Biochemist: What is the target, and where does the binder sit?

Structural biologist: It is an SsgA family protein from Pseudonocardiaceae, associated with sporulation and cell division. The site covers several strands, nearby loops and parts of helices.

Biochemist: The binder is a nanobody, and both chains are numbered sequentially, without an antibody numbering scheme.

Target: MAANTVRQERFIDLLSERAPVLSRWSYSPDEPYSITVEFQTSPDDWITWVFARDLLLAGLQAPAGVGDVRFVPFEDEGDRLLLFQVESDQGRASWFLNRDDAEEFATMTLDAVPVGAESEHFDMDALIAGLTDV

Starting nanobody: DVQLVESGGGLVQAGGSLGLSCAASGTTRIPYLMGWYRQAPGKQREMVATSIDEREIIYADSAKGRFTISRDNAKNTVYLQMNSLKPEDTAVYYCNYLIQVNPSTARMYWGQGTQVTVSS

Folding the sequences together gives this model.
């Protein structure tokens, strides 16, 4: 059971698009180092990205990128925004996120598992048991 | 002092073509993105095309197949070639650049706009 799982659903406004894209952000204390984001590409299709929580935390403060994921905080006419970029074997994709929403999510994950407390939630024996069930 | 200057707008007949350009001054930084937006009377500003990091280009559905964005980083200039123009393309066209202004923050800059009018 994923106790204290943090979930957020937000429509993401791209500056270039009139219709928002639905995204689902989730964080589980059982996987305390990572964040999962799902983006709805059609009514029945979603794409999923997993990346380090530390990357989001750094990206809210200044441009940050590791591997296939990059964040750039910016301002546009007083609006606080966050460029979110991903790269795959099919190419790159980019979204503009509301930075206040991303900060709210980050704060909720920190309320669940503070920075520096992640190892107290990470259970190698439970992880190994989960892998053997696959 | 970052300043963006658009040029190339004007009046054109439906089916015609126009090329827009936008040059940035007051910065030597290469932007994270350069793009074109438009605003028709009574409508919200909407994206037309965006060039991100030289490697990714995004077009609005209304522009795909008709418009082409390109950039010249050495001149800090972005272009929009518009072909097969329709009366629905009539709008003020704005360029934008996303530029790092200090170690922690980037800022979106906008031009003053150039009018494109497509007559039927």
């Amino acid at each position: 059971m994923a106790a204290n799982t943090v979930r957020q659903e937000r429509f993401i406004d791209l500056l270039s698009e009139r219709a928002p894209v639905l995204s689902r952000w989730s964080y589980s204390p059982d996987e305390p180092y990572s964040i999962t984001v799902e983006f709805q590409t059609s009514p029945d299709d979603w794409i999923t990205w997993v990346f380090a929580r530390d990357l989001l935390l750094a990206g809210l403060q200044a441009p940050a990128g590791v591997g296939d994921v990059r964040f750039v905080p910016f301002e546009d006419e007083g609006d606080r925004l966050l460029l979110f970029q991903v790269e795959s074997d099919q190419g790159r994709a980019s979204w503009f996120l509301n930075r206040d929403d991303a900060e709210e999510f980050a704060t909720m994950t920190l309320d669940a598992v503070p920075v520096g407390a992640e190892s107290e939630h990470f259970d190698m024996d439970a992880l190994i048991a989960g892998l053997t069930d696959v | 002092d970052v300043q963006l200057v658009e040029s190339g707008g004007g009046l054109v007949q439906a089916g015609g073509s126009l090329g827009l350009s936008c040059a940035a001054s007051g910065t030597t930084r290469i932007p994270y993105l350069m793009g074109w937006y438009r605003q028709a009377p009574g409508k919200q500003r909407e994206m037309v095309a965006t060039s991100i990091d030289e490697r990714e280009i995004i077009y609005a559905d209304s522009a795909k197949g008709r418009f082409t964005i390109s950039r010249d980083n050495a001149k800090n200039t972005v272009y929009l070639q518009m072909n097969s123009l329709k009366p629905e393309d009539t709008a003020v066209y704005y360029c934008n650049y996303l530029i790092q202004v200090n170690p922690s923050t980037a800022r979106m800059y906008w031009g003053q706009g150039t009018q494109v009018t497509v007559s039927s």

How do they meet?

Structural biologist: Every structure and binding effect here is predicted, and none is measured. The nanobody's CDR3 runs along the target's Pro73 to Asp76, with backbone hydrogen bonds from Ala106 and Met108. CDR1 supplies nonpolar contacts, and Asp53 in CDR2 forms salt bridges with the target's Arg70 and Arg92. We compare each mutant with the parent, the best design so far.

Biochemist: What happens when the nanobody's tyrosine 32 goes to arginine and serine 104 to arginine?

Structural biologist: Predicted affinity falls sharply. In the parent, Tyr32 of CDR1 rests against the target's Pro63 and Val72, while Ser104 of CDR3 skims the region around Ala62. The mutant has no reliable modelled placement. Positive charges may suit these largely nonpolar surfaces poorly, but either mutation could be responsible.

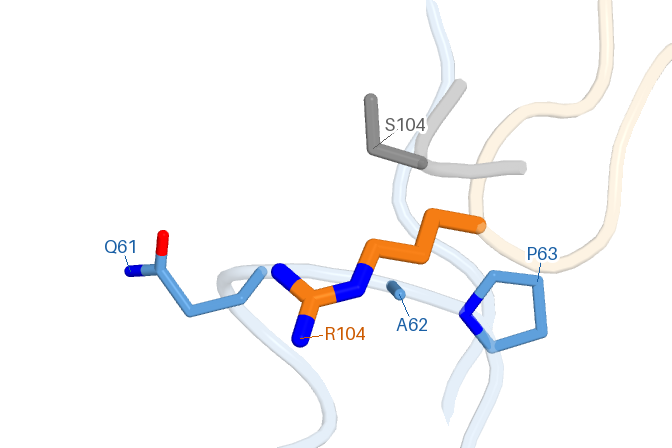
Serine 104 to arginine near the target's Gln61, Ala62 and Pro63, overlaid on the parent's pose, with the old side chain gray, the new one orange and target residues blue. Each close-up shows one of several predicted models, with close polar atoms joined by dashes; the text counts only contacts that most of the models share.

Biochemist: And tyrosine 32 to leucine, with proline 103 to valine?

Structural biologist: The pair is predicted to be harmful. Leucine stays hydrophobic but lacks the flat ring that meets the target's Pro63 and Val72. Pro103 hardly reaches the target, though it may stiffen CDR3. The mutant's binding position is uncertain, so both explanations are conjecture.

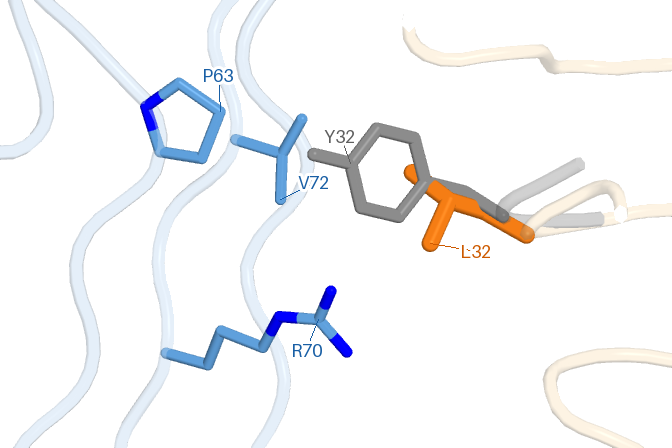
Tyrosine 32 to leucine, with the target's Pro63, Arg70 and Val72.

Biochemist: What about glutamine 100 to phenylalanine and methionine 108 to tyrosine, both in CDR3?

Structural biologist: They are predicted to destabilize the complex severely. Gln100 leans on the target's Pro63, and Met108 fits against its Phe74, Asp76 and Phe96. Rigid rings might not fit where flexible chains do, but no dependable arrangement emerges to show that.

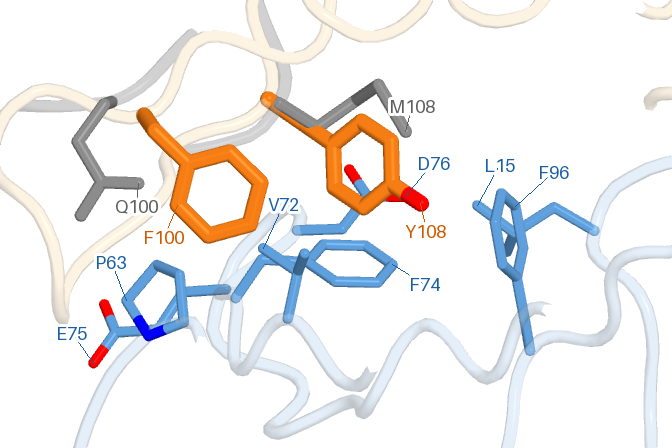
Methionine 108 to tyrosine and glutamine 100 to phenylalanine, overlaid on the parent's pose near the target's Pro63, Phe74, Asp76 and Phe96.

Biochemist: Suppose arginine 55 goes to glycine and serine 104 to valine.

Structural biologist: Predicted affinity rises, and this mutant becomes the parent. Arg55 in CDR2 lies against the target's Arg92, putting two positive charges together; glycine makes no lasting contact there. Val104 settles against the target's Ala62, which serine only grazes. Relieved repulsion and added nonpolar contact are both plausible contributors.

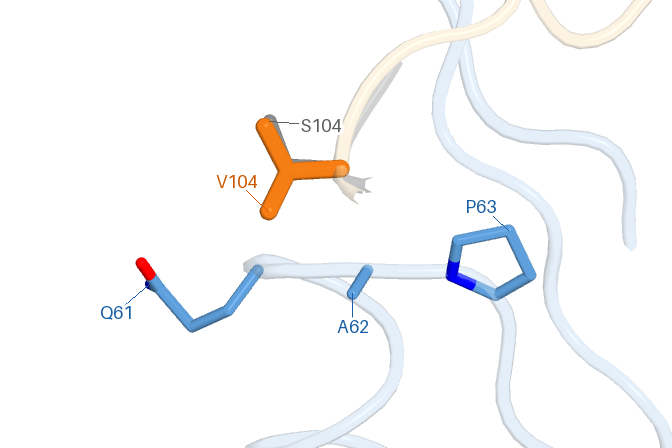
Serine 104 to valine, beside the target's Gln61, Ala62 and Pro63.

Biochemist: How do tyrosine 32 to asparagine and isoleucine 52 to methionine fare?

Structural biologist: Predicted affinity is much lower. Small, polar asparagine probably cannot cover the target's Pro63 and Val72 as tyrosine does. Ile52 in CDR2 has only faint contacts, including the target's Leu15 and Gln85. Where the mutant sits is unclear, as is each mutation's share.

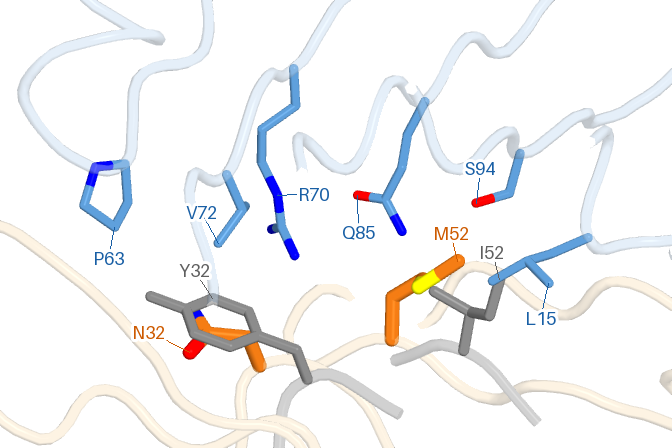
Isoleucine 52 to methionine and tyrosine 32 to asparagine, with the target's Leu15, Pro63, Val72 and Gln85.

Biochemist: And tyrosine 32 to alanine, with leucine 98 to isoleucine?

Structural biologist: That combination is predicted to be very harmful. Alanine removes the ring altogether, while isoleucine reshapes a CDR3 side chain that presses on the target's Phe74. Either could weaken the nonpolar fit, though the model cannot place this mutant with confidence.

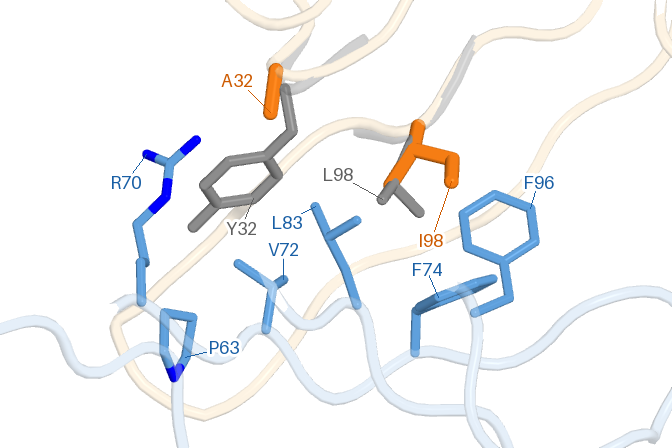
Leucine 98 to isoleucine and tyrosine 32 to alanine, overlaid on the parent's pose near the target's Pro63, Val72 and Phe74.

Biochemist: What does glutamine 100 to glutamate do alone?

Structural biologist: It is predicted to be harmless, with no clear gain, so the parent stays. Glutamine touches the target's Pro63, whereas glutamate holds no consistent contact. That particular contact seems to contribute little.

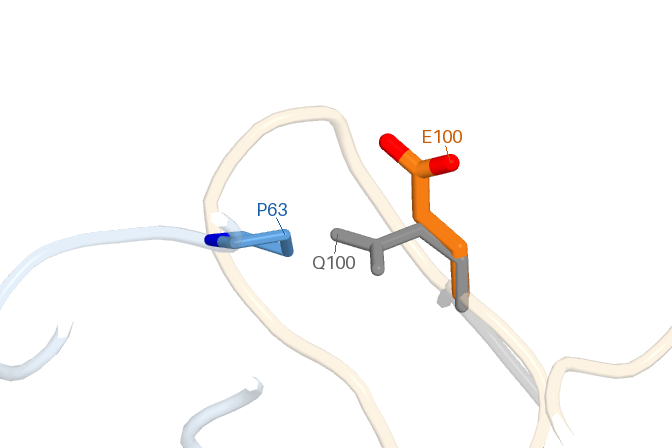
Glutamine 100 to glutamate, near the target's Pro63.

Biochemist: How about valine 104 to glycine, with arginine 107 to lysine?

Structural biologist: Together they are predicted to stabilize the complex, giving a new parent. Gly104 gives up valine's close contact with the target's Ala62. Lys107, like arginine, only brushes its Phe74 and Glu75. Meanwhile, the nanobody's Thr105 gains a hydrogen bond to the target's Pro73 backbone. CDR3 may settle differently, but neither mutation can be credited alone.

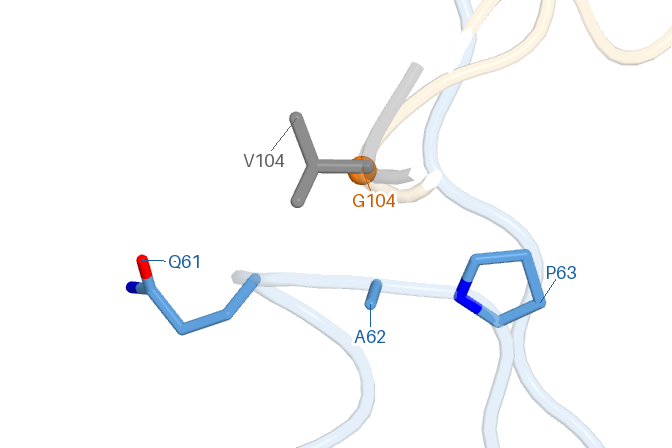
Valine 104 to glycine, beside the target's Gln61, Ala62 and Pro63.

Biochemist: What comes of glycine 55 to tyrosine and threonine 105 to arginine?

Structural biologist: Predicted affinity falls steeply. Tyr55, like glycine, scarcely meets the target's Arg92. Arg105 loses threonine's hydrogen bond and brings a positive charge near the target's Arg99. The nanobody's Ile58 and Gln100 also lose contact with the target's Leu15 and Pro63, respectively. Repulsion is a likely factor, although tyrosine may contribute.

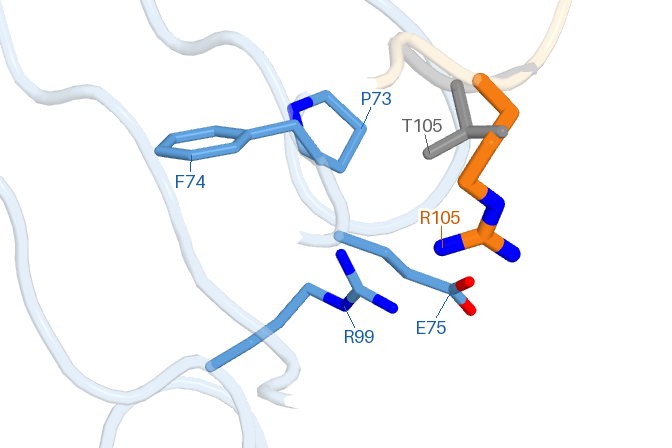
Threonine 105 to arginine, with the target's Pro73, Phe74, Glu75 and Arg99.

Biochemist: And leucine 33 to glutamine?

Structural biologist: This mutation is predicted to be strongly harmful. Leu33 in CDR1 lies against the target's Phe96. A polar amide is probably a poor substitute beside that ring, though the mutant's placement is too uncertain to show what it does.

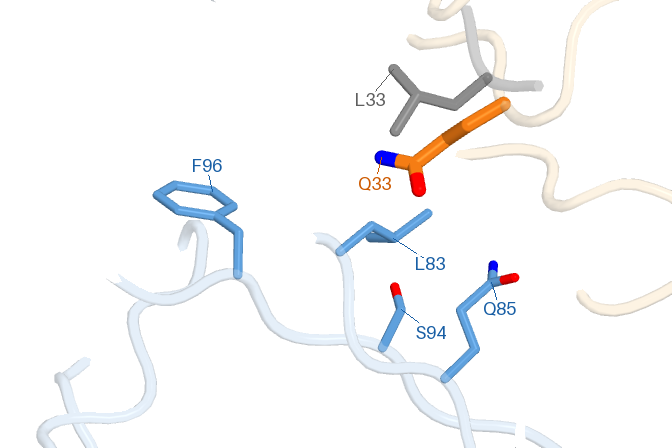
Leucine 33 to glutamine, with the target's Leu83, Gln85, Ser94 and Phe96.

Biochemist: What if leucine 98 goes to valine and threonine 105 to serine?

Structural biologist: Predicted affinity is far lower. Val98 still meets the target's Phe74, but Ser105 loses the hydrogen bond to Pro73. The nanobody's Tyr32 gains contact with the target's Arg70, while its Ile58, Gln100 and Trp110 each lose a contact. Shortening both side chains may shift the whole fit.

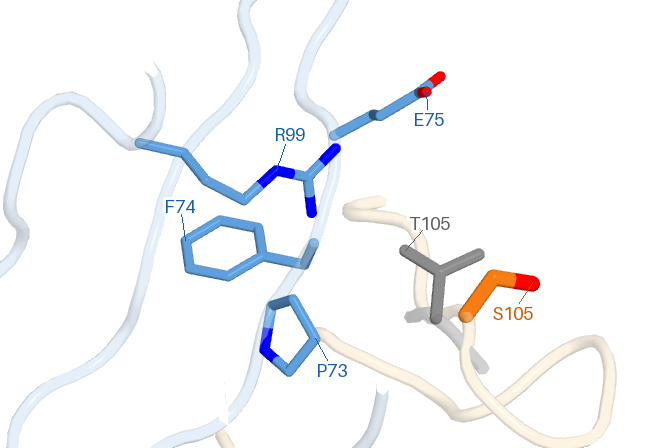
Threonine 105 to serine, with the target's Pro73, Phe74, Glu75 and Arg99.

Biochemist: What about threonine 50 to isoleucine, in CDR2?

Structural biologist: It is predicted to destabilize the complex greatly. Ile50 makes fuller contact with the target's Leu15, and the nanobody's Arg45 gains a salt bridge to the target's Glu77. However, the nanobody's Ile58 leaves Leu15, Trp110 leaves Glu77, and Thr105 loses its hydrogen bond. The extra bulk may displace better interactions than it creates.

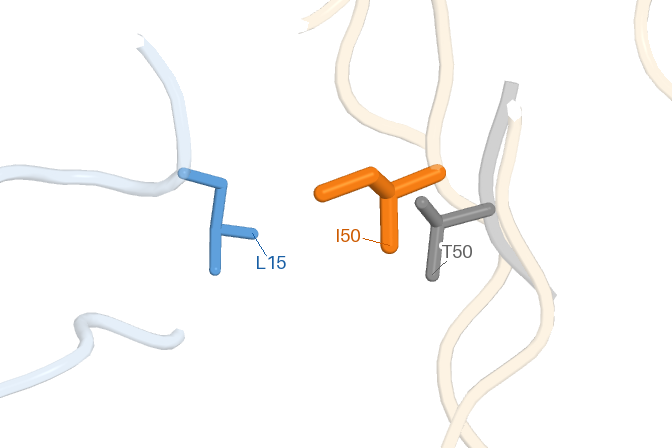
Threonine 50 to isoleucine, beside the target's Leu15.

Biochemist: And glycine 104 to threonine?

Structural biologist: Predicted affinity is essentially unchanged, so the parent keeps glycine. Threonine nestles against the target's Ala62, and the nanobody's Tyr32 picks up the target's Arg70, but Thr105's hydrogen bond disappears. These changes may cancel, or each may matter little.

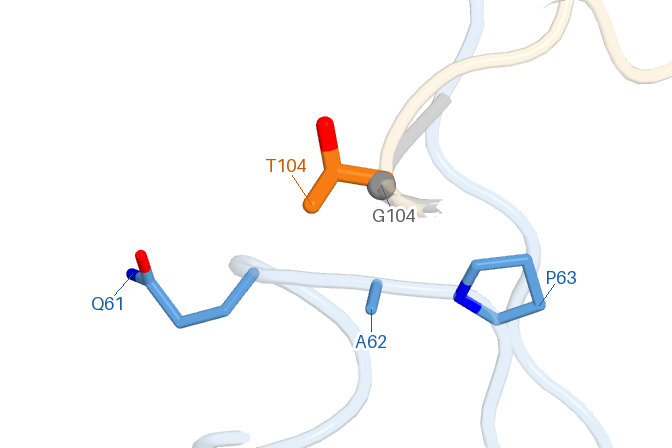
Glycine 104 to threonine, beside the target's Gln61, Ala62 and Pro63.

Biochemist: How do leucine 33 to isoleucine and glutamate 56 to aspartate turn out?

Structural biologist: Predicted affinity falls a long way. In the parent, Glu56 of CDR2 hydrogen-bonds to the target's Gln85 and Ser94 and lies along Arg92. Shorter aspartate may not reach, and isoleucine may meet the target's Phe96 awkwardly. Without a trustworthy model of the complex, both remain guesses.

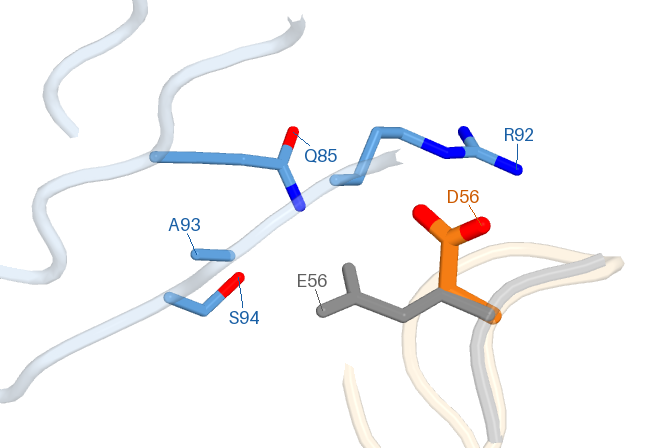
Glutamate 56 to aspartate, overlaid on the parent's pose near the target's Gln85, Arg92, Ala93 and Ser94.

Biochemist: What does threonine 105 to isoleucine do?

Structural biologist: It is predicted to be helpful, and the mutant becomes the parent. Isoleucine gives up the hydrogen bond to the target's Pro73 but fits against Pro73, Phe74 and Arg99. An arginine has a nonpolar stem, so an uncharged side chain can lie along it without repulsion. The broader contact apparently outweighs the lost bond.

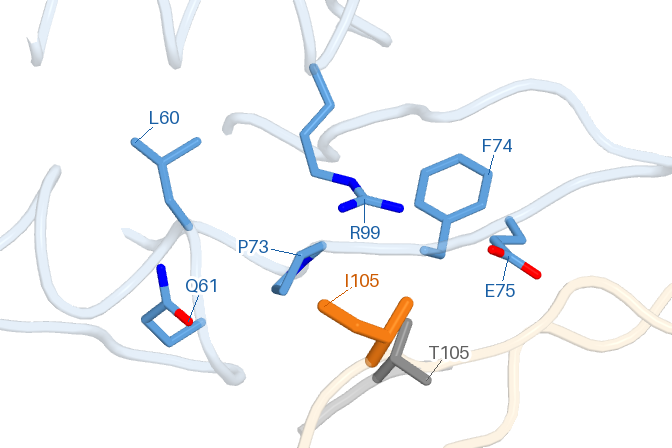
Threonine 105 to isoleucine, with the target's Pro73, Phe74, Glu75 and Arg99.

Biochemist: And leucine 33 to valine?

Structural biologist: Predicted affinity is much lower. Valine is nonpolar but may fall short of the target's Phe96, and the mutant finds no convincing position. Alongside the glutamine and isoleucine mutants, this suggests that leucine's shape matters as well as its hydrophobicity.

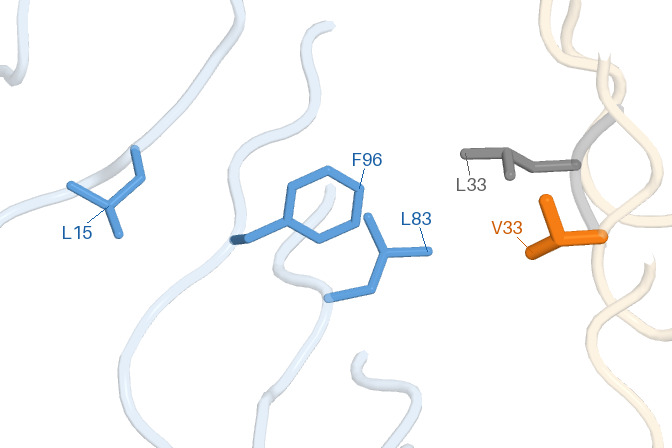
Leucine 33 to valine, with the target's Leu15, Leu83 and Phe96.

Biochemist: What about leucine 98 to isoleucine by itself?

Structural biologist: It is predicted to be very harmful even with Tyr32 intact, and the binding arrangement becomes uncertain. Isoleucine matches leucine in size but branches nearer the backbone, as valine does. That may spoil the fit around the target's Phe74.

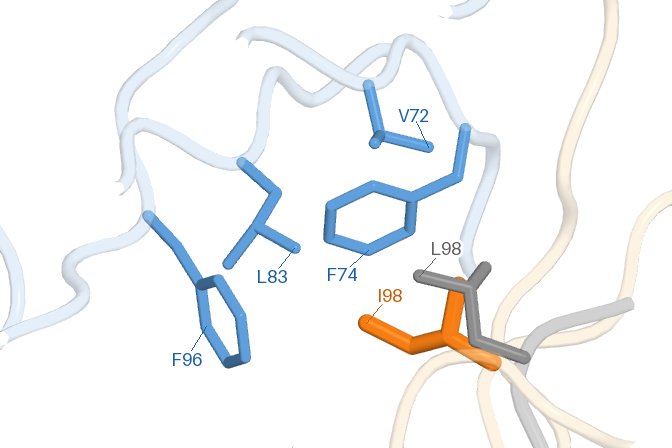
Leucine 98 to isoleucine, with the target's Val72, Phe74, Leu83 and Phe96.

Biochemist: Which design is best overall?

Structural biologist: The one carrying arginine 55 to glycine, serine 104 to glycine, threonine 105 to isoleucine and arginine 107 to lysine. Its interface is confidently modelled, and its predicted affinity is far higher than the starting nanobody's.

Final nanobody: DVQLVESGGGLVQAGGSLGLSCAASGTTRIPYLMGWYRQAPGKQREMVATSIDEGEIIYADSAKGRFTISRDNAKNTVYLQMNSLKPEDTAVYYCNYLIQVNPGIAKMYWGQGTQVTVSS

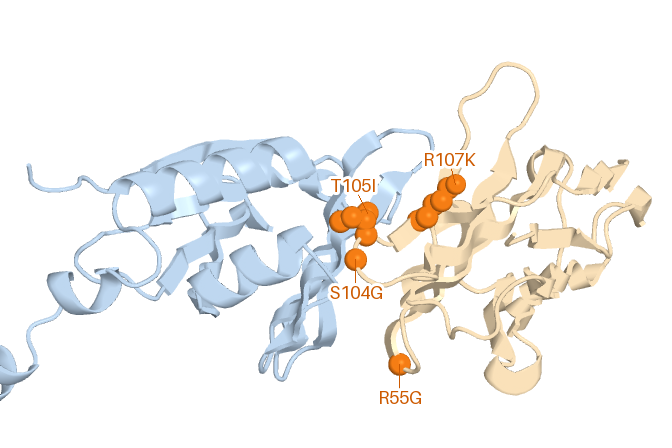
The whole final complex, with the target pale blue, the nanobody pale orange and side chains that differ from the start as orange spheres.

Biochemist: So what does this target want from a binder?

Structural biologist: The predictions favor closely fitted nonpolar side chains: the nanobody's Leu33 against the target's Phe96, Leu98 against Phe74, and Ile105 against Pro73, Phe74 and Arg99. Single mutations support each choice. They also favor keeping Tyr32, Glu56 and Met108, although those only change in pairs. The best model retains Asp53's salt bridges, the backbone hydrogen bonds of Ala106 and Met108, and Trp110's hydrogen bond to the target's Asp76, none of them tested in isolation.

There is latitude in the nanobody for glutamine or glutamate at 100, and glycine or threonine at 104. The predictions argue against isoleucine at 50, even conservative replacements of Leu33 or Leu98 and, more tentatively, positive charges facing the target's Arg92 or Arg99.